# Mutating a minibinder against ribosome-binding factor A

The starting design was a helical minibinder of 68 residues, set against ribosome-binding factor A from Similichlamydia. Every structure here was modelled, and every effect on binding came from computation rather than experiment.

Target sequence: MRRRKARLDSLLREVIGEVIRDRVADPRVSSFLTITEVDVSPDLRRARVGVSILGSQEEREVTLRTLQNMSKFVGTEAARLVTLRYFPSLQFFSDRRIEEAARLEELLRQANYTG

Starting binder sequence: PPMTRADVLAAQLKEILRNNPGSREADKELAEIKEEAKEAGLQKEVVKQLSNDQLMQLQRRILTHRLQ

Here is the predicted structure of the unmutated complex.
């Protein structure tokens, strides 16, 4: 059911965010990151995890690479916080939608000013 | 028990995020507090006190300020 998937996605988003904030000490991982979405596959074996990072392009790339390299650790820690029979494999991706939305809004303001 | 510096910075961020959505002055203030936390070496301790939703809102409002 769509409600069950939405609740699972939301639960994992909270838990993964908590693990990264509380249990990941690697300095290559940006302090200012947000888990924007989780999309668990229908067979529950994989989850795509959207990450938004406030920083330079280099900081984003290093953070994503570091998180992916430790994705089994993140998954193991997150599994301890939830009662799941098994925890999906995590695939992190850069979510630039917050930045894109802010950029579009500014372009629209500039267009109105020149009119 | 007394609030730590990180507790104070996190509380300031939470208050602005709750009460002043979208104003230019509030967004500037969020950016200043974030920079204060960075300069003090407290970013990790401050971020630990924020939810994913609060961090998303903080990121959006700082980016809006930066683009102005």

The binder's fourth helix made most of the contacts. At its beginning, Asn52 hydrogen-bonded to the target's Arg21 and Arg13 backbone, and Asp53 formed a salt bridge with that same Arg13. Its middle lay across target strands bearing Phe32, Thr34, Ser52 and Leu54, and its far end met a target helix at Ala102 and Glu106. The binder's second and third helices added contacts around the target's Arg21, Phe32 and Leu54.

Each trial mutated the best binder so far, called the template, and was compared with it.

## 1. Lysine in place of Leu67

Scoring lysine in place of Leu67 suggested essentially unchanged binding. Near the end of the binder's fourth helix, the leucine had rested against the target's Ala102 and Glu106. Lysine made no lasting contact, despite the nearby acid. That the loss cost so little suggested a peripheral position. The template kept leucine.

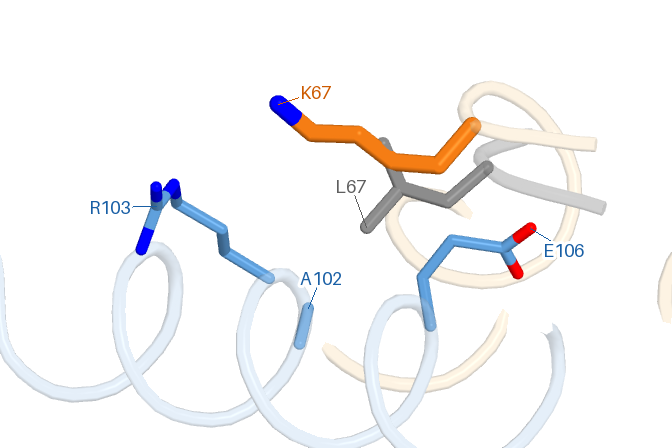
Lysine (orange) in place of binder Leu67 (gray), with the target's Ala102, Arg103 and Glu106 in blue. The close-ups each come from a single predicted structure, whose polar contacts are dashed; only those that persist from model to model count as bonds in the text.

## 2. Valine in place of Thr64

Valine in place of Thr64 was predicted to help binding. The threonine, also on the fourth helix, had only grazed the target's Glu105 and Arg109, whereas valine packed against its Ala102 and Glu105. Valine has threonine's shape with a methyl where the hydroxyl was, which probably suited the nonpolar alanine and the glutamate's carbon stem. Elsewhere, binder Gln59 gained contact with target Ile98, and binder Arg24 met target Arg109 despite their like charges. Valine joined the template.

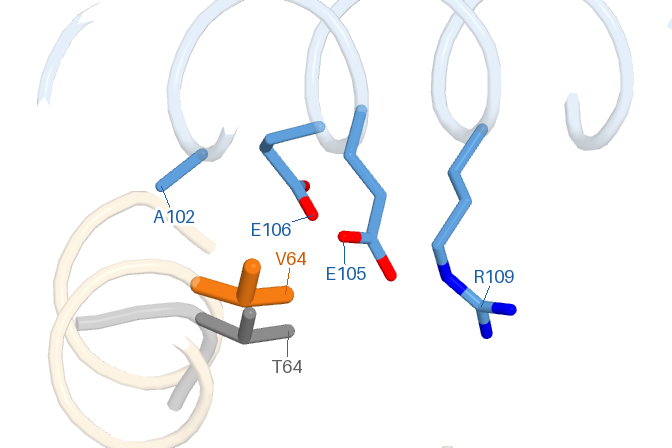
Valine in place of binder Thr64, beside the target's Ala102, Glu105, Glu106 and Arg109.

## 3. Glycine in place of Leu55

Put simply, glycine in place of Leu55 made the modelled binder stick far less tightly. The leucine had reached from the fourth helix to the target's Arg21, Phe32 and Thr34. With glycine, the binder could not be placed reliably. Glycine has no side chain to fill that space and tends to loosen helices, and either effect could have contributed. Leucine stayed.

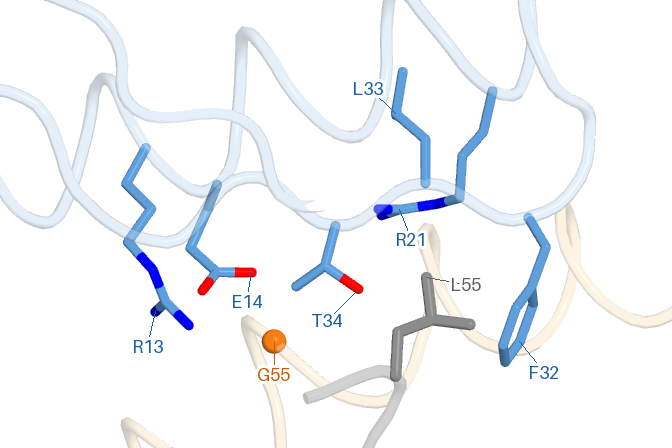
Glycine in place of binder Leu55, overlaid on the template's pose near the target's Arg21, Phe32 and Thr34.

## 4. Phenylalanine in place of Gln59

Phenylalanine in place of Gln59 was a large predicted regression from the template. Midway along the fourth helix, the glutamine had hydrogen-bonded to the side chain and backbone of target Ser52 and packed against target Leu54 and Ile98. The variant had no dependable binding position. A broad, rigid ring may not have fitted where a slender, flexible chain had. The mutation was dropped.

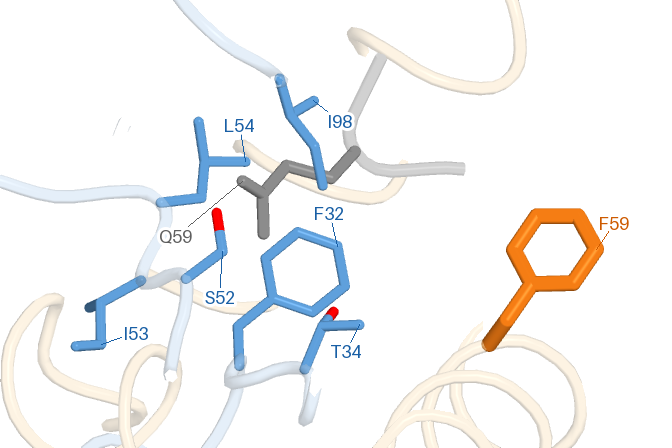
Phenylalanine in place of binder Gln59, overlaid on the template's pose near the target's Ser52, Leu54 and Ile98.

## 5. Aspartate in place of Lys44

With aspartate in place of Lys44, the binder underperformed the template in predicted binding. From the third helix, lysine had hydrogen-bonded to the backbone of target Val24; aspartate bonded to target Ser31 instead. A long hydrogen-bond donor may have suited this loop better than a short acid. A new salt bridge between binder Asp27 and target Arg109 evidently did not compensate, and lysine was retained.

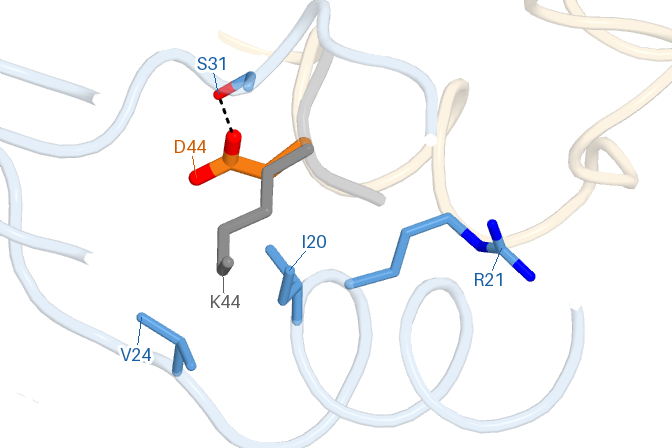
Aspartate in place of binder Lys44, with the target's Ile20, Arg21, Val24 and Ser31.

## 6. Alanine in place of Met56

The variant with alanine in place of Met56 was computed to perform better than the template. This fourth-helix methionine had packed against the target's Thr34 and Ile98, which alanine merely brushed. Binder Arg60 also lost contact with target Ile98. These losses did not explain the gain, though they implied that the methionine's packing was dispensable. Alanine was carried forward.

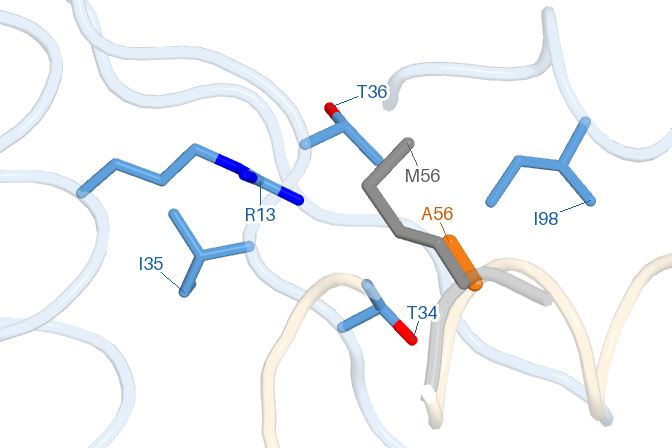
Alanine in place of binder Met56, near the target's Thr34, Thr36 and Ile98.

## 7. Proline in place of Asn52 and alanine in place of Arg60

Scoring proline in place of Asn52 together with alanine in place of Arg60 suggested much poorer binding. The asparagine had hydrogen-bonded to target Arg21 and to the backbones of target Arg13 and Ile35. Farther along the fourth helix, the arginine had touched target Ala102 and formed a salt bridge with target Glu105. Neither new side chain could supply such polar interactions, and no trustworthy pose emerged. The blame could not be divided between the mutations, and both were discarded.

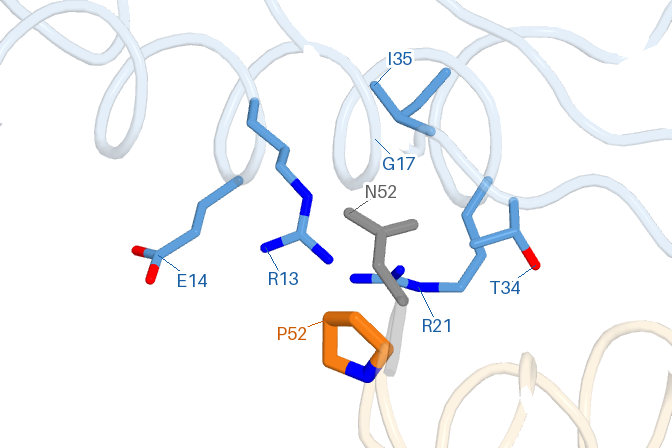
Proline in place of binder Asn52, near the target's Arg13, Arg21, Thr34 and Ile35.

## 8. Serine in place of Val47 and phenylalanine in place of Arg60

Serine in place of Val47, combined with phenylalanine in place of Arg60, seemed in the model to help binding. On the third helix, valine had packed against the target's Arg21 and Phe32. Serine kept the Phe32 contact and hydrogen-bonded to the backbone of target Ser31. On the fourth helix, phenylalanine gave up the salt bridge and lay against the target's Ala101, Ala102 and Glu105, where the small alanines plausibly left room for a ring. Either mutation, or both, could have produced the gain, and both entered the template.

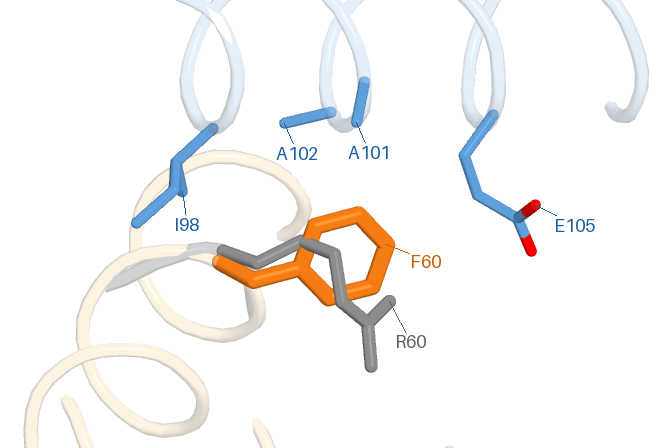
Phenylalanine in place of binder Arg60, beside the target's Ile98, Ala101, Ala102 and Glu105.

## 9. Glutamine in place of Ser51

Glutamine in place of Ser51 was expected to make the binder stick much less tightly. The serine, in the loop just before the fourth helix, had scarcely met target Arg21, yet the variant had no reliable pose. So faint a contact could not account for this. Serines often cap the start of a helix, and glutamine may have disrupted such a cap or crowded the interface. Serine remained.

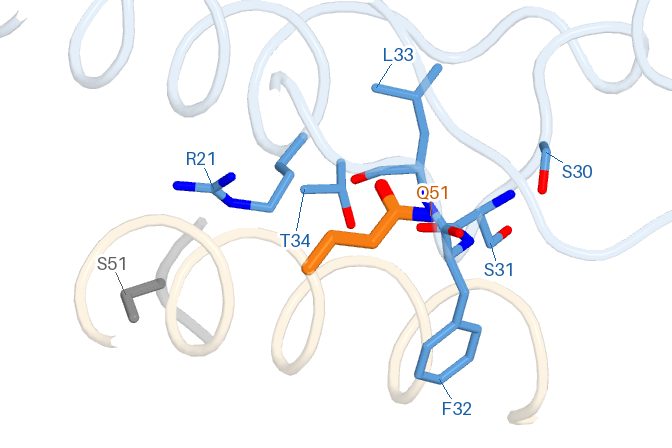
Glutamine in place of binder Ser51, overlaid on the template's pose near the target's Arg21, Ser31 and Phe32.

## 10. Methionine in place of Ala56

Methionine in place of Ala56 brought no clear predicted change from the template. The alanine's backbone had by now formed a hydrogen bond to target Thr34, while the restored methionine again packed against target Thr34 and Ile98. Alanine's advantage in trial 6 therefore seemed to depend on the surrounding sequence, although neither comparison favored the longer side chain. The template kept alanine.

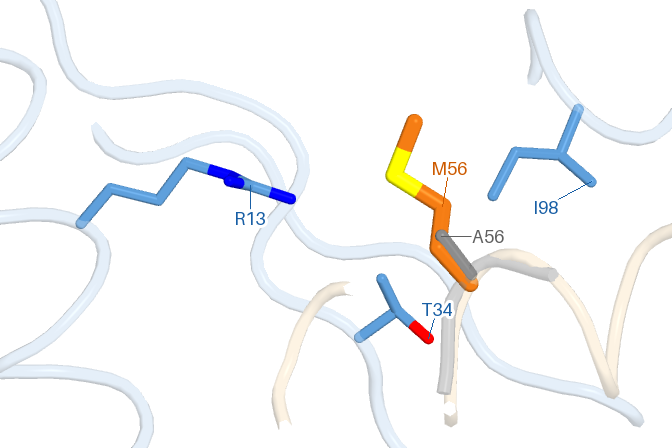
Methionine in place of binder Ala56, with the target's Arg13, Thr34 and Ile98.

## 11. Tyrosine in place of Leu63

With tyrosine in place of Leu63, the binder roughly matched the template's computed binding. Both residues packed from the fourth helix against the target's Leu54 and Glu99. Tyrosine added hydrogen bonds to the target's own Arg60 and Ile53 backbone, but binder Lys44 and Leu55 lost their packing against target Arg21. The gains and losses may have cancelled, and leucine stayed.

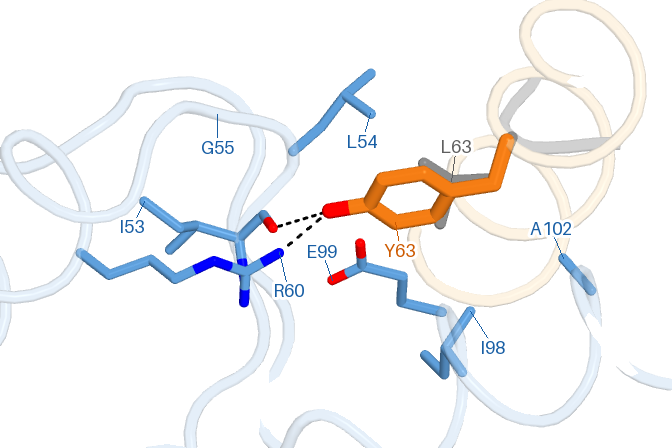
Tyrosine in place of binder Leu63, among the target's Ile53, Leu54, Arg60 and Glu99.

## 12. Isoleucine in place of Lys34

The variant with isoleucine in place of Lys34 was predicted to perform on par with the template. From the second helix, lysine had packed against the target's Phe32 and Leu54, presumably through its long carbon chain. The shorter isoleucine reached only Phe32. Greater hydrophobicity brought no evident benefit here, so lysine was kept.

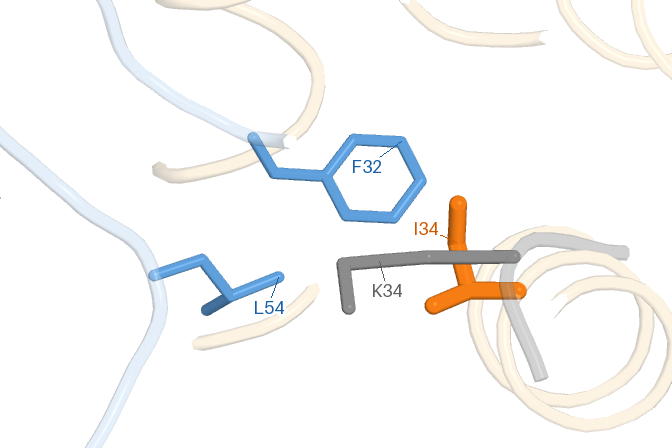
Isoleucine in place of binder Lys34, next to the target's Phe32 and Leu54.

## 13. Glutamine in place of Asn52

Scoring glutamine in place of Asn52 suggested poorer binding. Glutamine kept the hydrogen bond to the backbone of target Ile35 and touched target Glu14, but lost the bonds to target Arg21 and the Arg13 backbone. Its extra methylene probably carried the amide out of register with those partners. A need for these bonds would also fit trial 7, where proline could not make them. Asparagine was retained.

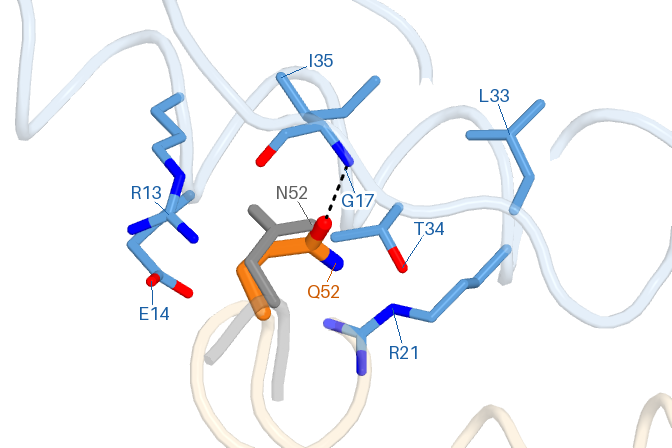
Glutamine in place of binder Asn52, among the target's Arg13, Glu14, Arg21 and Ile35.

## 14. Methionine in place of Gln68

Methionine in place of Gln68 appeared to hurt predicted binding. The glutamine, the binder's last residue, had lightly touched the target's Glu106 and Arg109, whereas methionine packed against Glu106. The contacts offered no clear explanation, though a polar residue may have better suited this charged edge. The mutation was not kept.

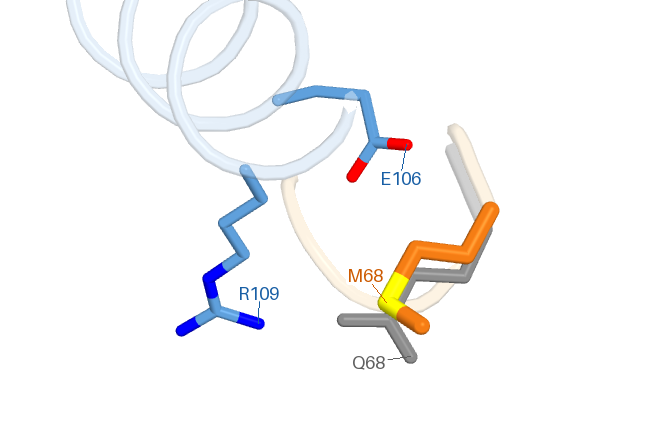
Methionine in place of binder Gln68, near the target's Glu106 and Arg109.

## 15. Methionine in place of Gln59

Methionine in place of Gln59 made the modelled binder stick more tightly. In this template, glutamine had hydrogen-bonded to the target's Thr34, Ser52 and Phe32 backbone. Methionine traded those bonds for packing against the target's Phe32, Leu33, Thr34, Ser52 and Leu54, while binder Asn52 gained hydrogen bonds to target Thr34. Read alongside trial 4, this suggested that the site welcomed a nonpolar side chain provided it was slender and flexible. Methionine joined the template.

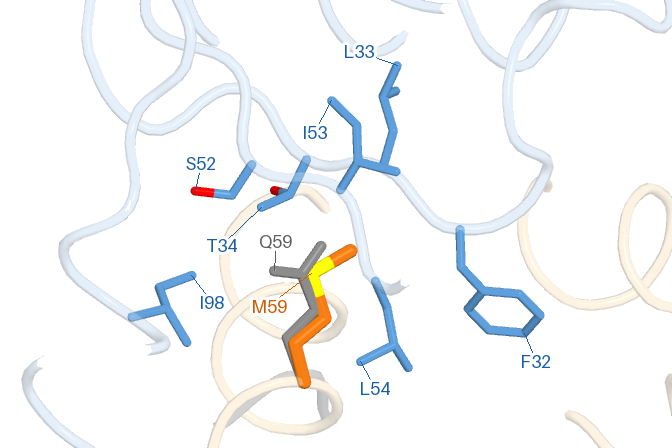
Methionine in place of binder Gln59, against the target's Phe32, Leu33, Thr34, Ser52 and Leu54.

## 16. Aspartate in place of Asn20

Aspartate in place of Asn20 left predicted binding about level with the template. Neither residue in this binder loop made a persistent target contact. Salt bridges appeared nearby, from binder Arg24 to target Glu106 and from binder Asp27 to target Arg109, but brought no evident gain, perhaps because solvent weakens exposed charge pairs. Asparagine stayed.

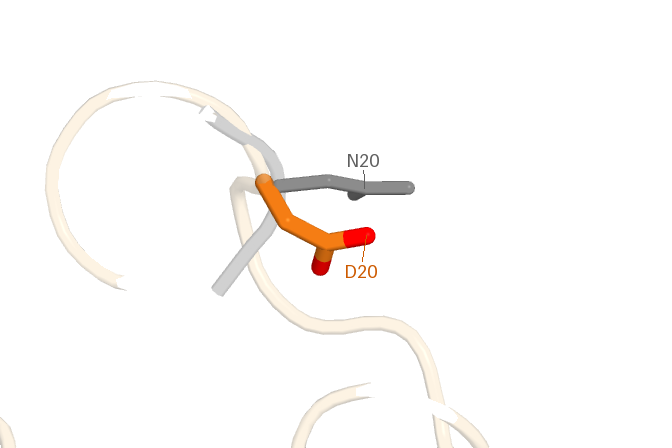
Aspartate in place of binder Asn20, with no target residue close enough to be drawn.

## What the target wanted from a binder

The best design came from trial 15 and carried Ser47, Ala56, Met59, Phe60 and Val64. Its interface was modelled with confidence, and it was predicted to bind far better than the starting design.

Final binder sequence: PPMTRADVLAAQLKEILRNNPGSREADKELAEIKEEAKEAGLQKEVSKQLSNDQLAQLMFRILVHRLQ

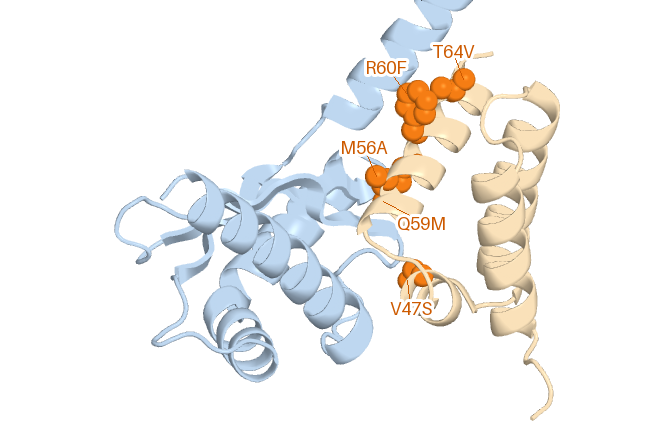
The final complex, with the target in pale blue, the binder in pale orange and the side chains that differ from the start as orange spheres.

The predictions favored a fourth helix anchored by a short amide, Asn52, bonded among the target's Arg13, Arg21, Thr34 and Ile35. Over the target's strands they favored aliphatic side chains, leucine at binder position 55 and flexible methionine at 59, while alanine sufficed at 56. Facing the target's Ala102 and Glu105, they favored nonpolar valine at 64. Phenylalanine at 60 and serine at 47 were supported only as a pair.

Binder positions 20, 34, 63 and 67 tolerated the substitutions tried. The predictions argued against aspartate at 44, glutamine at 51 or 52, glycine at 55, phenylalanine at 59, methionine at 68, and proline at 52 combined with alanine at 60. Added hydrogen bonds and salt bridges did not reliably improve predicted binding, and a side chain's fit seemed to matter more.